Client: My target is a type III secretion protein from Gammaproteobacteria, possibly a single domain of it, and my binder is a nanobody.

Target sequence: MTDEKLIKTLADIGFMASSVGMSKHAFGIFSALESARPDSVLPTLGFALTFINKKMNQEALEILHKEAIPKDPDNPTVKAFIGMALMMEGRNMEGEDYLTTANKEGDEETSTMAKELLKNIRKG

Starting nanobody: QVQLQESGGGLVQAGGSLRLSCTTSGRTFSELNMSWFRQAPGEEREFVGAISKDGGSTDYADSVKGRFTISRDNAKNTFYLQMNSLKTEDTAVYYCAAIYSSPSTEAEFYRYWGQGTQVTVSS

Backbone model:
């Protein structure tokens, strides 16, 4: 198994743990990924999602701006997560700006996520 | 990247005093709210106290109020736990923790942790 394939598999498990409320396990997985890839933005996104799922949207915004942006300033997935955290805080106009960019510039997964979030904002 | 390092632990007699230090790396110190936790063997991490990023607000666990003082020196990227009137039940590994948003008494809400420093209070 290649290192990149292992990294992606572990990240997928971490995101699943986050989504089902297993926050300690998610933090453990993303901490391990961060140690293995200190310059990667991926573990930072995992921490941010876990904070969003714990209703700690302001902490998610802080780490996205202060840690994720410096690692990869123009990353559309980072913008999508910022948009998501803003939306969850009720800051829909700011979130829409980020999500529109992420939808336009992101890969299929990022664009799909951004489209779904934009749909929710625009329904009202 | 936030990295935290505790120091100042050791062996002290009951009634004595000890000062712990926690340093951070990088430019983020002034943006962080800081907390101390402690863990005795076989127990969960217990909140000790917290200080806001601007130093204007502090909070303490009831078990340490009046005996422990948290302070910070942003010029040195360091925050402190001054422990006075130490008791044997204060024996634990002491951890500093950091968060950008509001401090919490729950350890599970902190992502950034030091490796801990042992404090042993002998009778």
């Amino acid at each position: 198994m290649t290192d990149e394939k292992l990294i992606k598999t572990l990240a997928d498990i971490g995101f699943m743990a986050s989504s089902v409320g297993m926050s300690k396990h998610a933090f453990g997985i993303f901490s391990a990924l961060e140690s293995a890839r200190p310059d990667s933005v991926l573990p930072t996104l995992g921490f941010a999602l876990t904070f969003i799922n714990k209703k700690m949207n302001q902490e998610a915004l802080e780490i996205l701006h202060k840690e994720a942006i410096p690692k990869d300033p123009d990353n559309p997935t980072v913008k999508a997560f910022i948009g998501m955290a803003l939306m969850m805080e009720g800051r829909n106009m700011e979130g829409e700006d980020y999500l529109t960019t992420a939808n336009k510039e992101g890969d299929e997964e990022t664009s799909t996520m951004a489209k779904e979030l934009l749909k929710n904002i625009r329904k009202g | 990247q936030v990295q935290l390092q505790e120091s100042g632990g050791g062996l002290v007699q009951a009634g004595g005093s000890l000062r712990l230090s926690c340093t951070t790396s990088g430019r983020t110190f002034s943006e962080l709210n800081m907390s101390w936790f402690r863990q005795a063997p076989g127990e969960e991490r217990e909140f000790v106290g917290a200080i806001s990023k601007d130093g204007g607000s502090t909070d303490y666990a009831d078990s340490v109020k009046g005996r422990f003082t948290i302070s910070r020196d942003n010029a040195k990227n360091t925050f402190y736990l001054q422990m006075n009137s130490l008791k044997t039940e204060d024996t634990a590994v002491y951890y500093c923790a950091a968060i950008y948003s509001s401090p919490s008494t729950e350890a599970e809400f902190y992502r950034y942790w030091g490796q801990g420093t042992q404090v042993t209070v002998s009778s």

Where do they meet?

Consultant: At a mostly helical site, where the target's charged K54, E59, E62, K66 and E67 accompany the hydrophobic F47, F51, I63 and a loop residue, M56. The nanobody, numbered sequentially along its chain, mainly uses its CDR3 loop. All structures and changes in binding here are computational predictions, not measurements. Each design is built on and compared with the best so far, the template.

Client: The binder's F109, in CDR3, rests against the target's K54 and M56. What does F109N do?

Consultant: It ranks far better and becomes the template. N109 keeps the M56 contact and adds a hydrogen bond to K54. A small polar amide probably suits the lysine's charged tip better than a phenyl ring does.

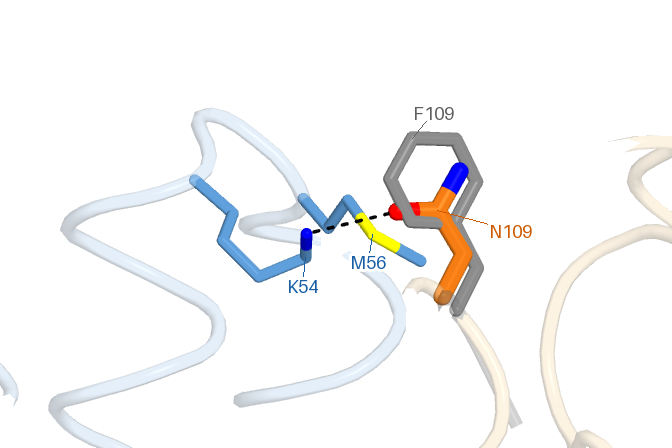
F109N beside the target's K54 and M56, with the old side chain gray, the new one orange and target residues blue. Throughout, dashed lines are the polar contacts of just the one model drawn; the description keeps to bonds found in a majority of the models.

Client: And N109E, replacing the amide that bonds to K54 with an acid?

Consultant: That is expected to hurt. E109 still touches M56 but loses the hydrogen bond and forms no salt bridge. Glutamate may be too long to meet K54 properly, despite its complementary charge.

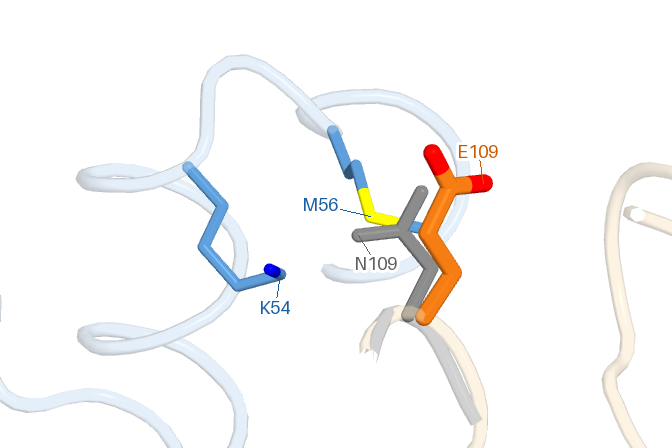
N109E with the target's K54 and M56.

Client: What about E31S/N109F? The binder's E31, in CDR1, lies against the target's K66, while N109 contacts K54 and M56.

Consultant: The pair ranks far worse. S31 still touches K66, and F109 meets K54 and M56 without the hydrogen bond. Undoing F109N could explain the drop, so the effect of E31S is unknown.

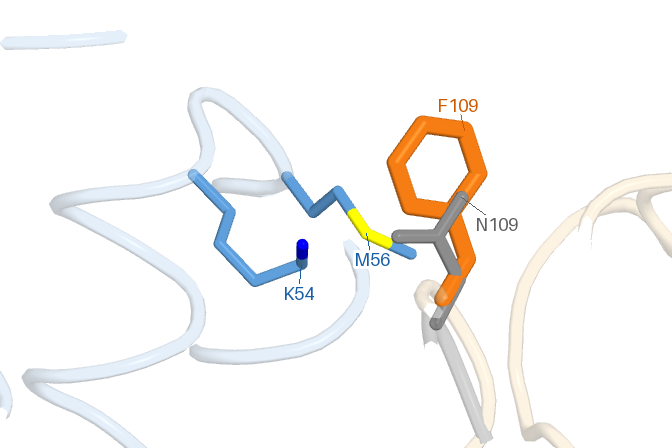
N109F with the target's K54 and M56.

Client: The binder's Y100 lies across the target's E59, E62, I63, K66 and E67, hydrogen bonding to E67 and, through the backbone, to E59. How does Y100E fare?

Consultant: It is predicted to be strongly deleterious, and the nanobody can no longer be placed reliably. The likely cause is losing a broad ring while bringing negative charge among the target's glutamates.

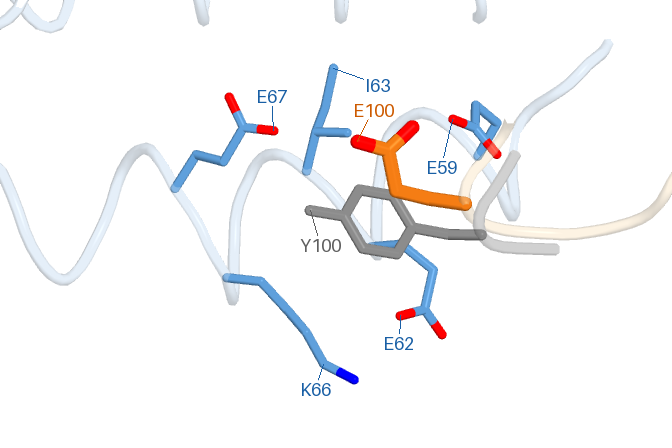
Y100E with the target's E59, E62, I63, K66 and E67.

Client: Take S101Y/N109R. The binder's S101 touches the target's Q58 and E59, with side-chain and backbone hydrogen bonds to E59, and N109 bonds to K54.

Consultant: This design ranks far worse. Y101 keeps both neighbours and the backbone bond but loses the side-chain bond, and R109 touches only M56. Arginine may be repelled by K54, or tyrosine may be too bulky; their effects can't be separated.

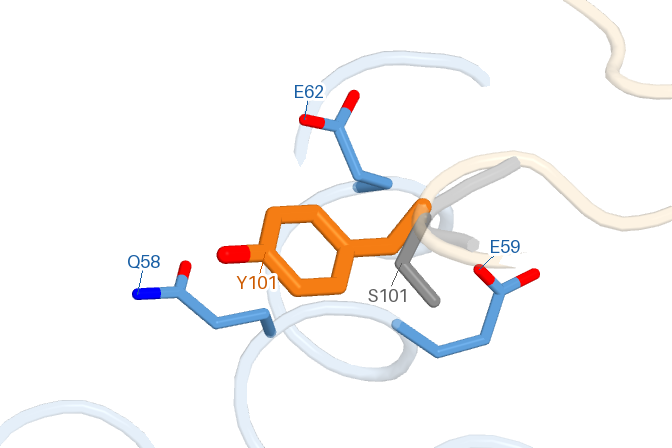
S101Y with the target's Q58, E59 and E62.

Client: S101A/S104Q changes that same serine on Q58 and E59, plus the binder's S104, which has no steady target contact. What happens?

Consultant: Together they are predicted to be beneficial, and both join F109N in the template. A101 retains the Q58 and E59 contacts and the backbone bond, while Q104 reaches the target's M56. The hydroxyl at 101 seems dispensable and the longer glutamine may add useful packing, but neither substitution can take the credit alone.

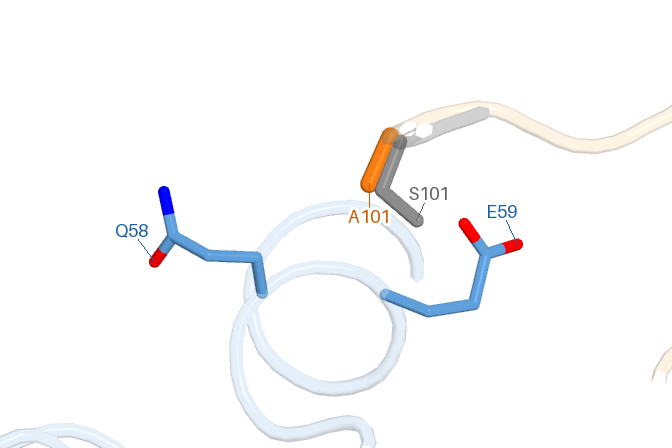
S101A with the target's Q58 and E59.

Client: The binder's E106 makes no lasting contact with the target. What about E106D?

Consultant: It ranks about the same, so the template stays. D106 finds no partner either, which is probably why shortening the acid matters little.

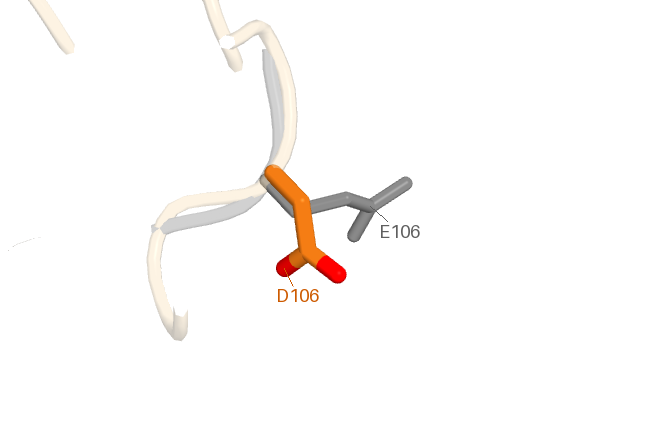
E106D, with no target residue close enough to draw.

Client: And T105S next door, where the threonine also lacks a steady contact?

Consultant: That is predicted to be neutral and isn't kept. Serine doesn't engage the target, and the lost methyl group apparently contributes little.

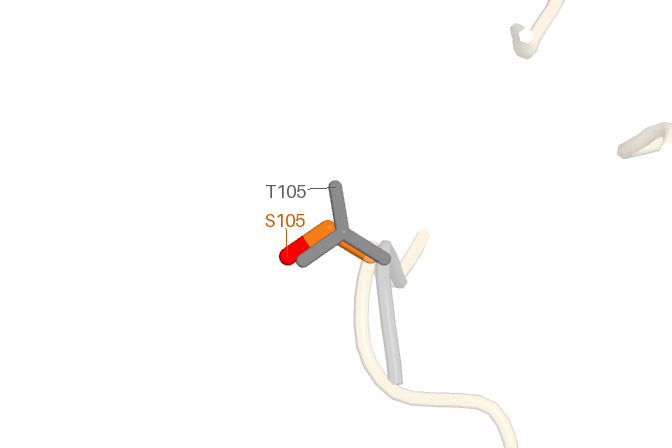
T105S, with no target residue near enough to show.

Client: How about I99K/Y100S? The binder's I99 leans on the target's E59, and Y100 spans the helix from E59 to E67.

Consultant: They are expected to hurt greatly, and no dependable binding pose emerges. Lysine might seem a good partner for E59, but any benefit is plausibly outweighed by losing the tyrosine ring. The pair doesn't tell us what I99K does alone.

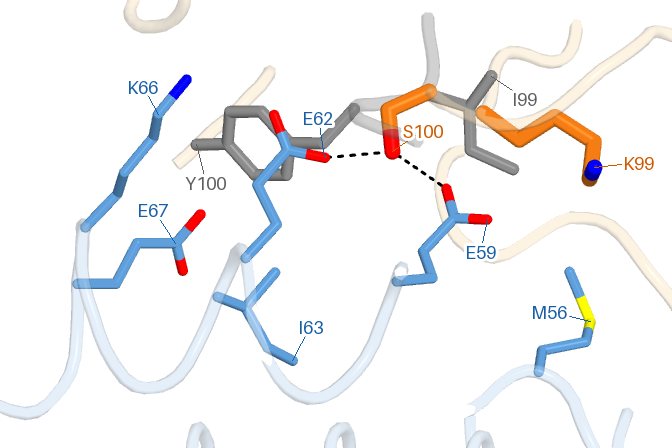
I99K/Y100S with the target's M56, E59, E62, I63, K66 and E67.

Client: The binder's Y112 hydrogen bonds to the target's E67. What does Y112N do?

Consultant: It ranks better and is carried into the template. N112 has no steady contact itself, but the binder's neighbouring R111 gains contact with the target's F27 and gives up a salt bridge to the target's E34. Removing the ring may let R111 settle more favorably, an indirect gain despite the lost bonds.

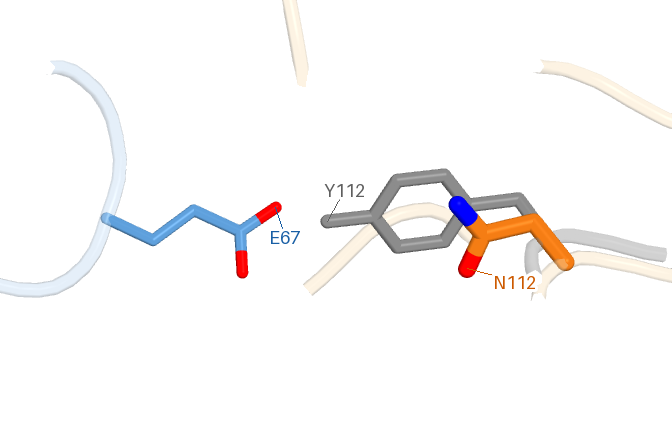
Y112N with the target's E67.

Client: What of S102A, at a CDR3 serine with no stable target partner?

Consultant: The ranking is essentially unchanged, and S102 stays. Alanine makes no steady contact either, so the hydroxyl appears unimportant to the interface.

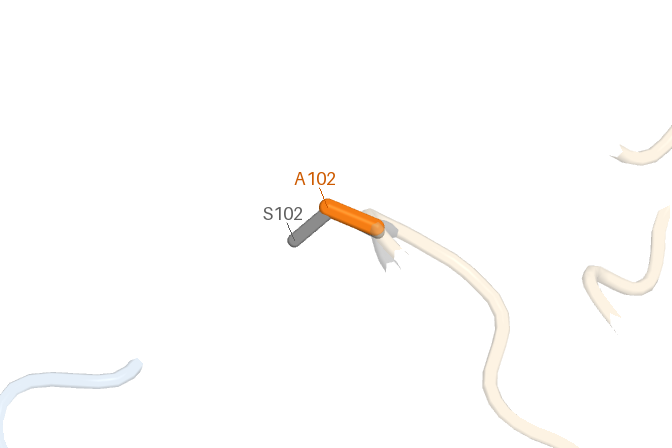
S102A, with no target residue within drawing range.

Client: Y100P puts proline in place of the tyrosine that bonds to E59 and E67. How does it rank?

Consultant: Far worse. P100 touches only E59 and E62, with neither hydrogen bond. Elsewhere, the binder's E31 loses the target's K66, and R111 loses I63. New salt bridges join the binder's R27 and E108 to the target's E62 and K54 respectively, though R27 also nears the like-charged K66. Proline lacks both a backbone NH and an aromatic ring, and the new bridges apparently can't compensate.

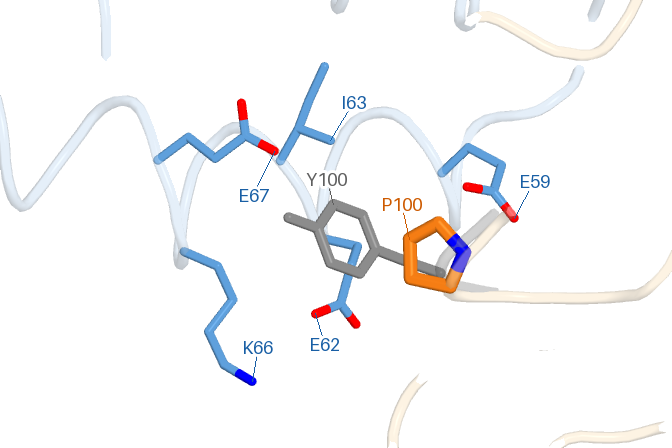
Y100P with the target's E59, E62, I63, K66 and E67.

Client: Consider N109D/Y110L. N109 bonds to K54 and touches M56, while the binder's Y110 only grazes the target's F27.

Consultant: That combination is predicted to be highly deleterious. There is no trustworthy pose from which to read contacts. The acid may be a poor stand-in for the amide, or the loop may need the ring at 110; this design alone can't distinguish them.

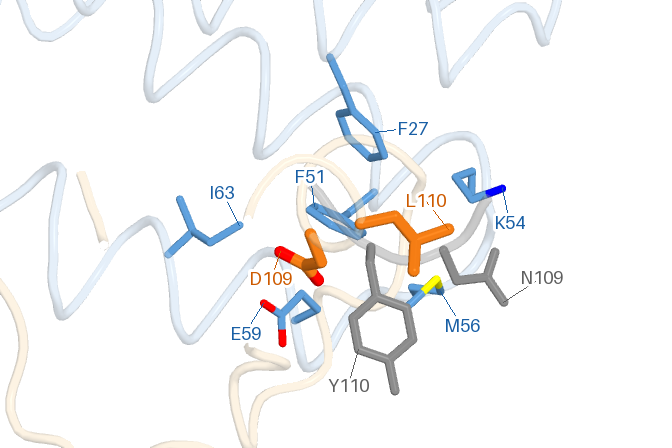
N109D/Y110L laid onto the template's pose, with the target's F27, F51, K54, M56, E59 and I63.

Client: The binder's R111 sits against the target's F27, F47, F51 and I63 and forms a salt bridge with E67. What about R111L?

Consultant: It ranks worse. L111 keeps the phenylalanine contacts but loses I63 and the E67 bridge, although the binder's E108 gains a bridge to K54. Arginine probably does two jobs, lying along the hydrophobic patch and delivering a charge to E67, and leucine manages only the first.

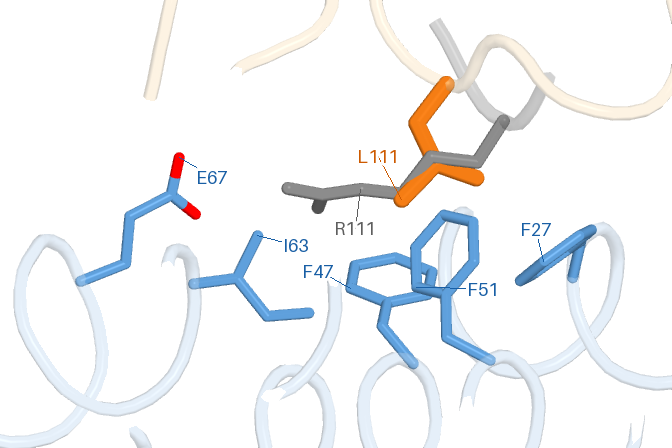
R111L with the target's F27, F47, F51, I63 and E67.

Client: Y100N offers a neutral polar side chain where tyrosine covers E59, E62, I63, K66 and E67. What is the prediction?

Consultant: It is expected to hurt badly. N100 keeps the backbone bond to E59 but otherwise touches only E62, while the binder's E31 gains a salt bridge to K66. The backbone bond thus seems insufficient without tyrosine's reach and surface, which fits every replacement at this position.

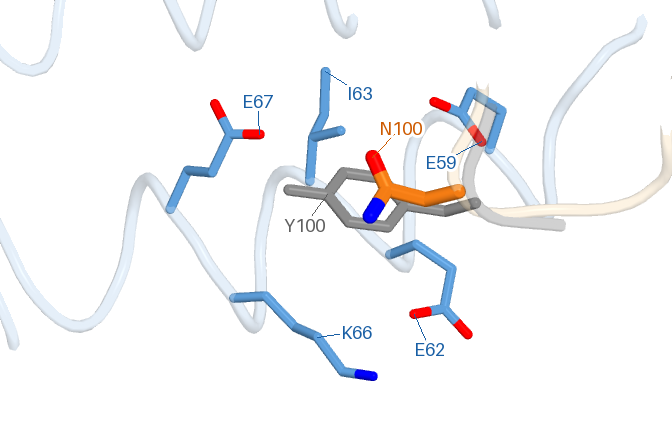
Y100N with the target's E59, E62, I63, K66 and E67.

Client: And Y110L by itself, at the tyrosine that just brushes F27?

Consultant: It ranks far worse, with no reliable placement on the target. So slight a contact doesn't explain that; perhaps the ring supports the shape of CDR3. This substitution could also account for the N109D/Y110L result, leaving N109D unjudged.

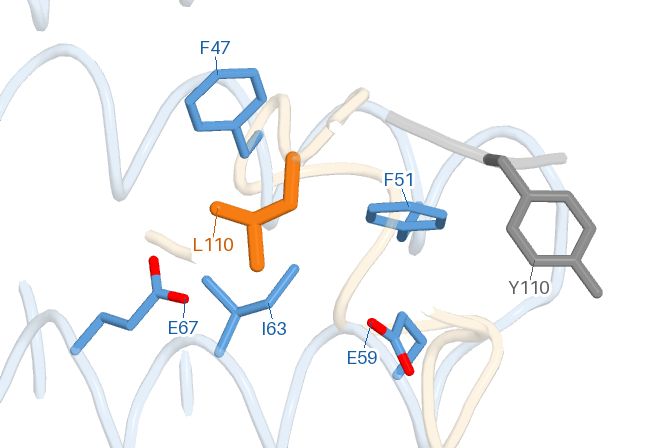
Y110L laid onto the template's pose, with the target's F47, F51, E59, I63 and E67.

Client: The binder's P103 has no persistent target contact. What does P103M do?

Consultant: It is expected neither to help nor to hurt, so the template keeps proline. Methionine picks up no steady contact, and the loop seems not to depend on proline's rigidity here.

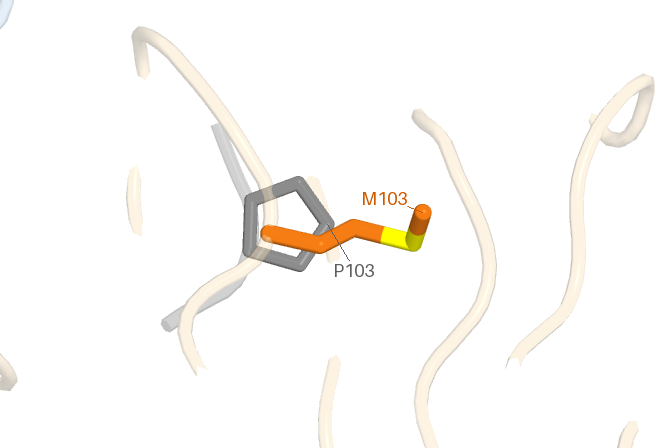
P103M, with no target residue close enough to appear.

Client: What about N109L, putting a similarly sized hydrophobic residue where asparagine meets K54 and M56?

Consultant: That is predicted to be strongly deleterious, and the pose becomes uncertain. Leucine cannot hydrogen bond to K54 through its side chain. Taken with phenylalanine and glutamate, it suggests that this position needs both compact size and a well-placed polar group.

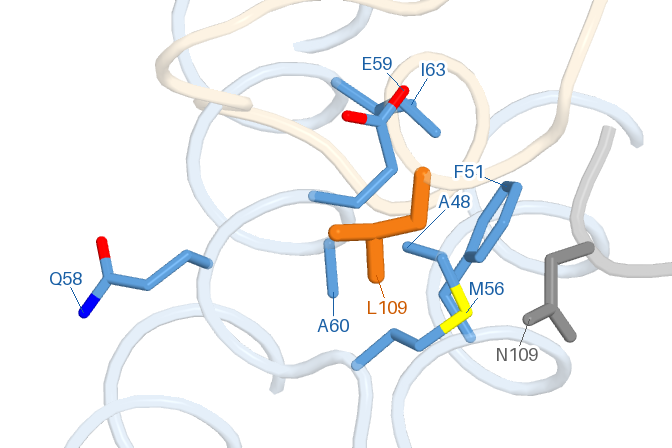
N109L laid onto the template's pose, with the target's A48, F51, M56, Q58, E59, A60 and I63.

Client: Which design is best overall?

Consultant: S101A/S104Q/F109N/Y112N, which ranks far better than the start and has a confidently predicted interface.

Its sequence: QVQLQESGGGLVQAGGSLRLSCTTSGRTFSELNMSWFRQAPGEEREFVGAISKDGGSTDYADSVKGRFTISRDNAKNTFYLQMNSLKTEDTAVYYCAAIYASPQTEAENYRNWGQGTQVTVSS

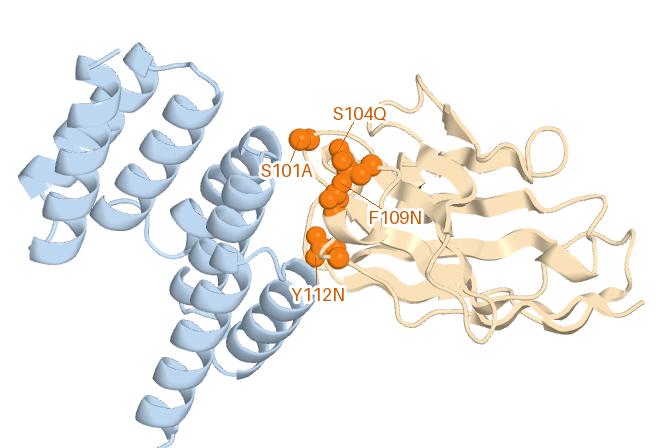
The whole final complex, with the target pale blue, the binder pale orange and the side chains that differ from the start as orange spheres.

Client: So what does this target want from a binder?

Consultant: The predictions favor an interface carried by CDR3 positions 100, 109 and 111. At 100 they favor tyrosine, covering the target's helix from E59 to E67 and hydrogen bonding at both ends. At 109 they favor asparagine, a compact amide that bonds to K54 beside M56. At 111 they favor arginine, which lies against F27, F47, F51 and I63 while pairing with E67. The binder's Y110 is worth keeping too, possibly as structural support.

Around that core, they prefer alanine at 101 together with glutamine at 104, and asparagine over tyrosine at 112. Positions 102, 103, 105 and 106 each tolerate the one substitution tried. What they disfavor is removing the ring at 100 or 110, placing a hydrophobic residue or glutamate at 109, and trading the long, charged side chain at 111 for a purely hydrophobic one.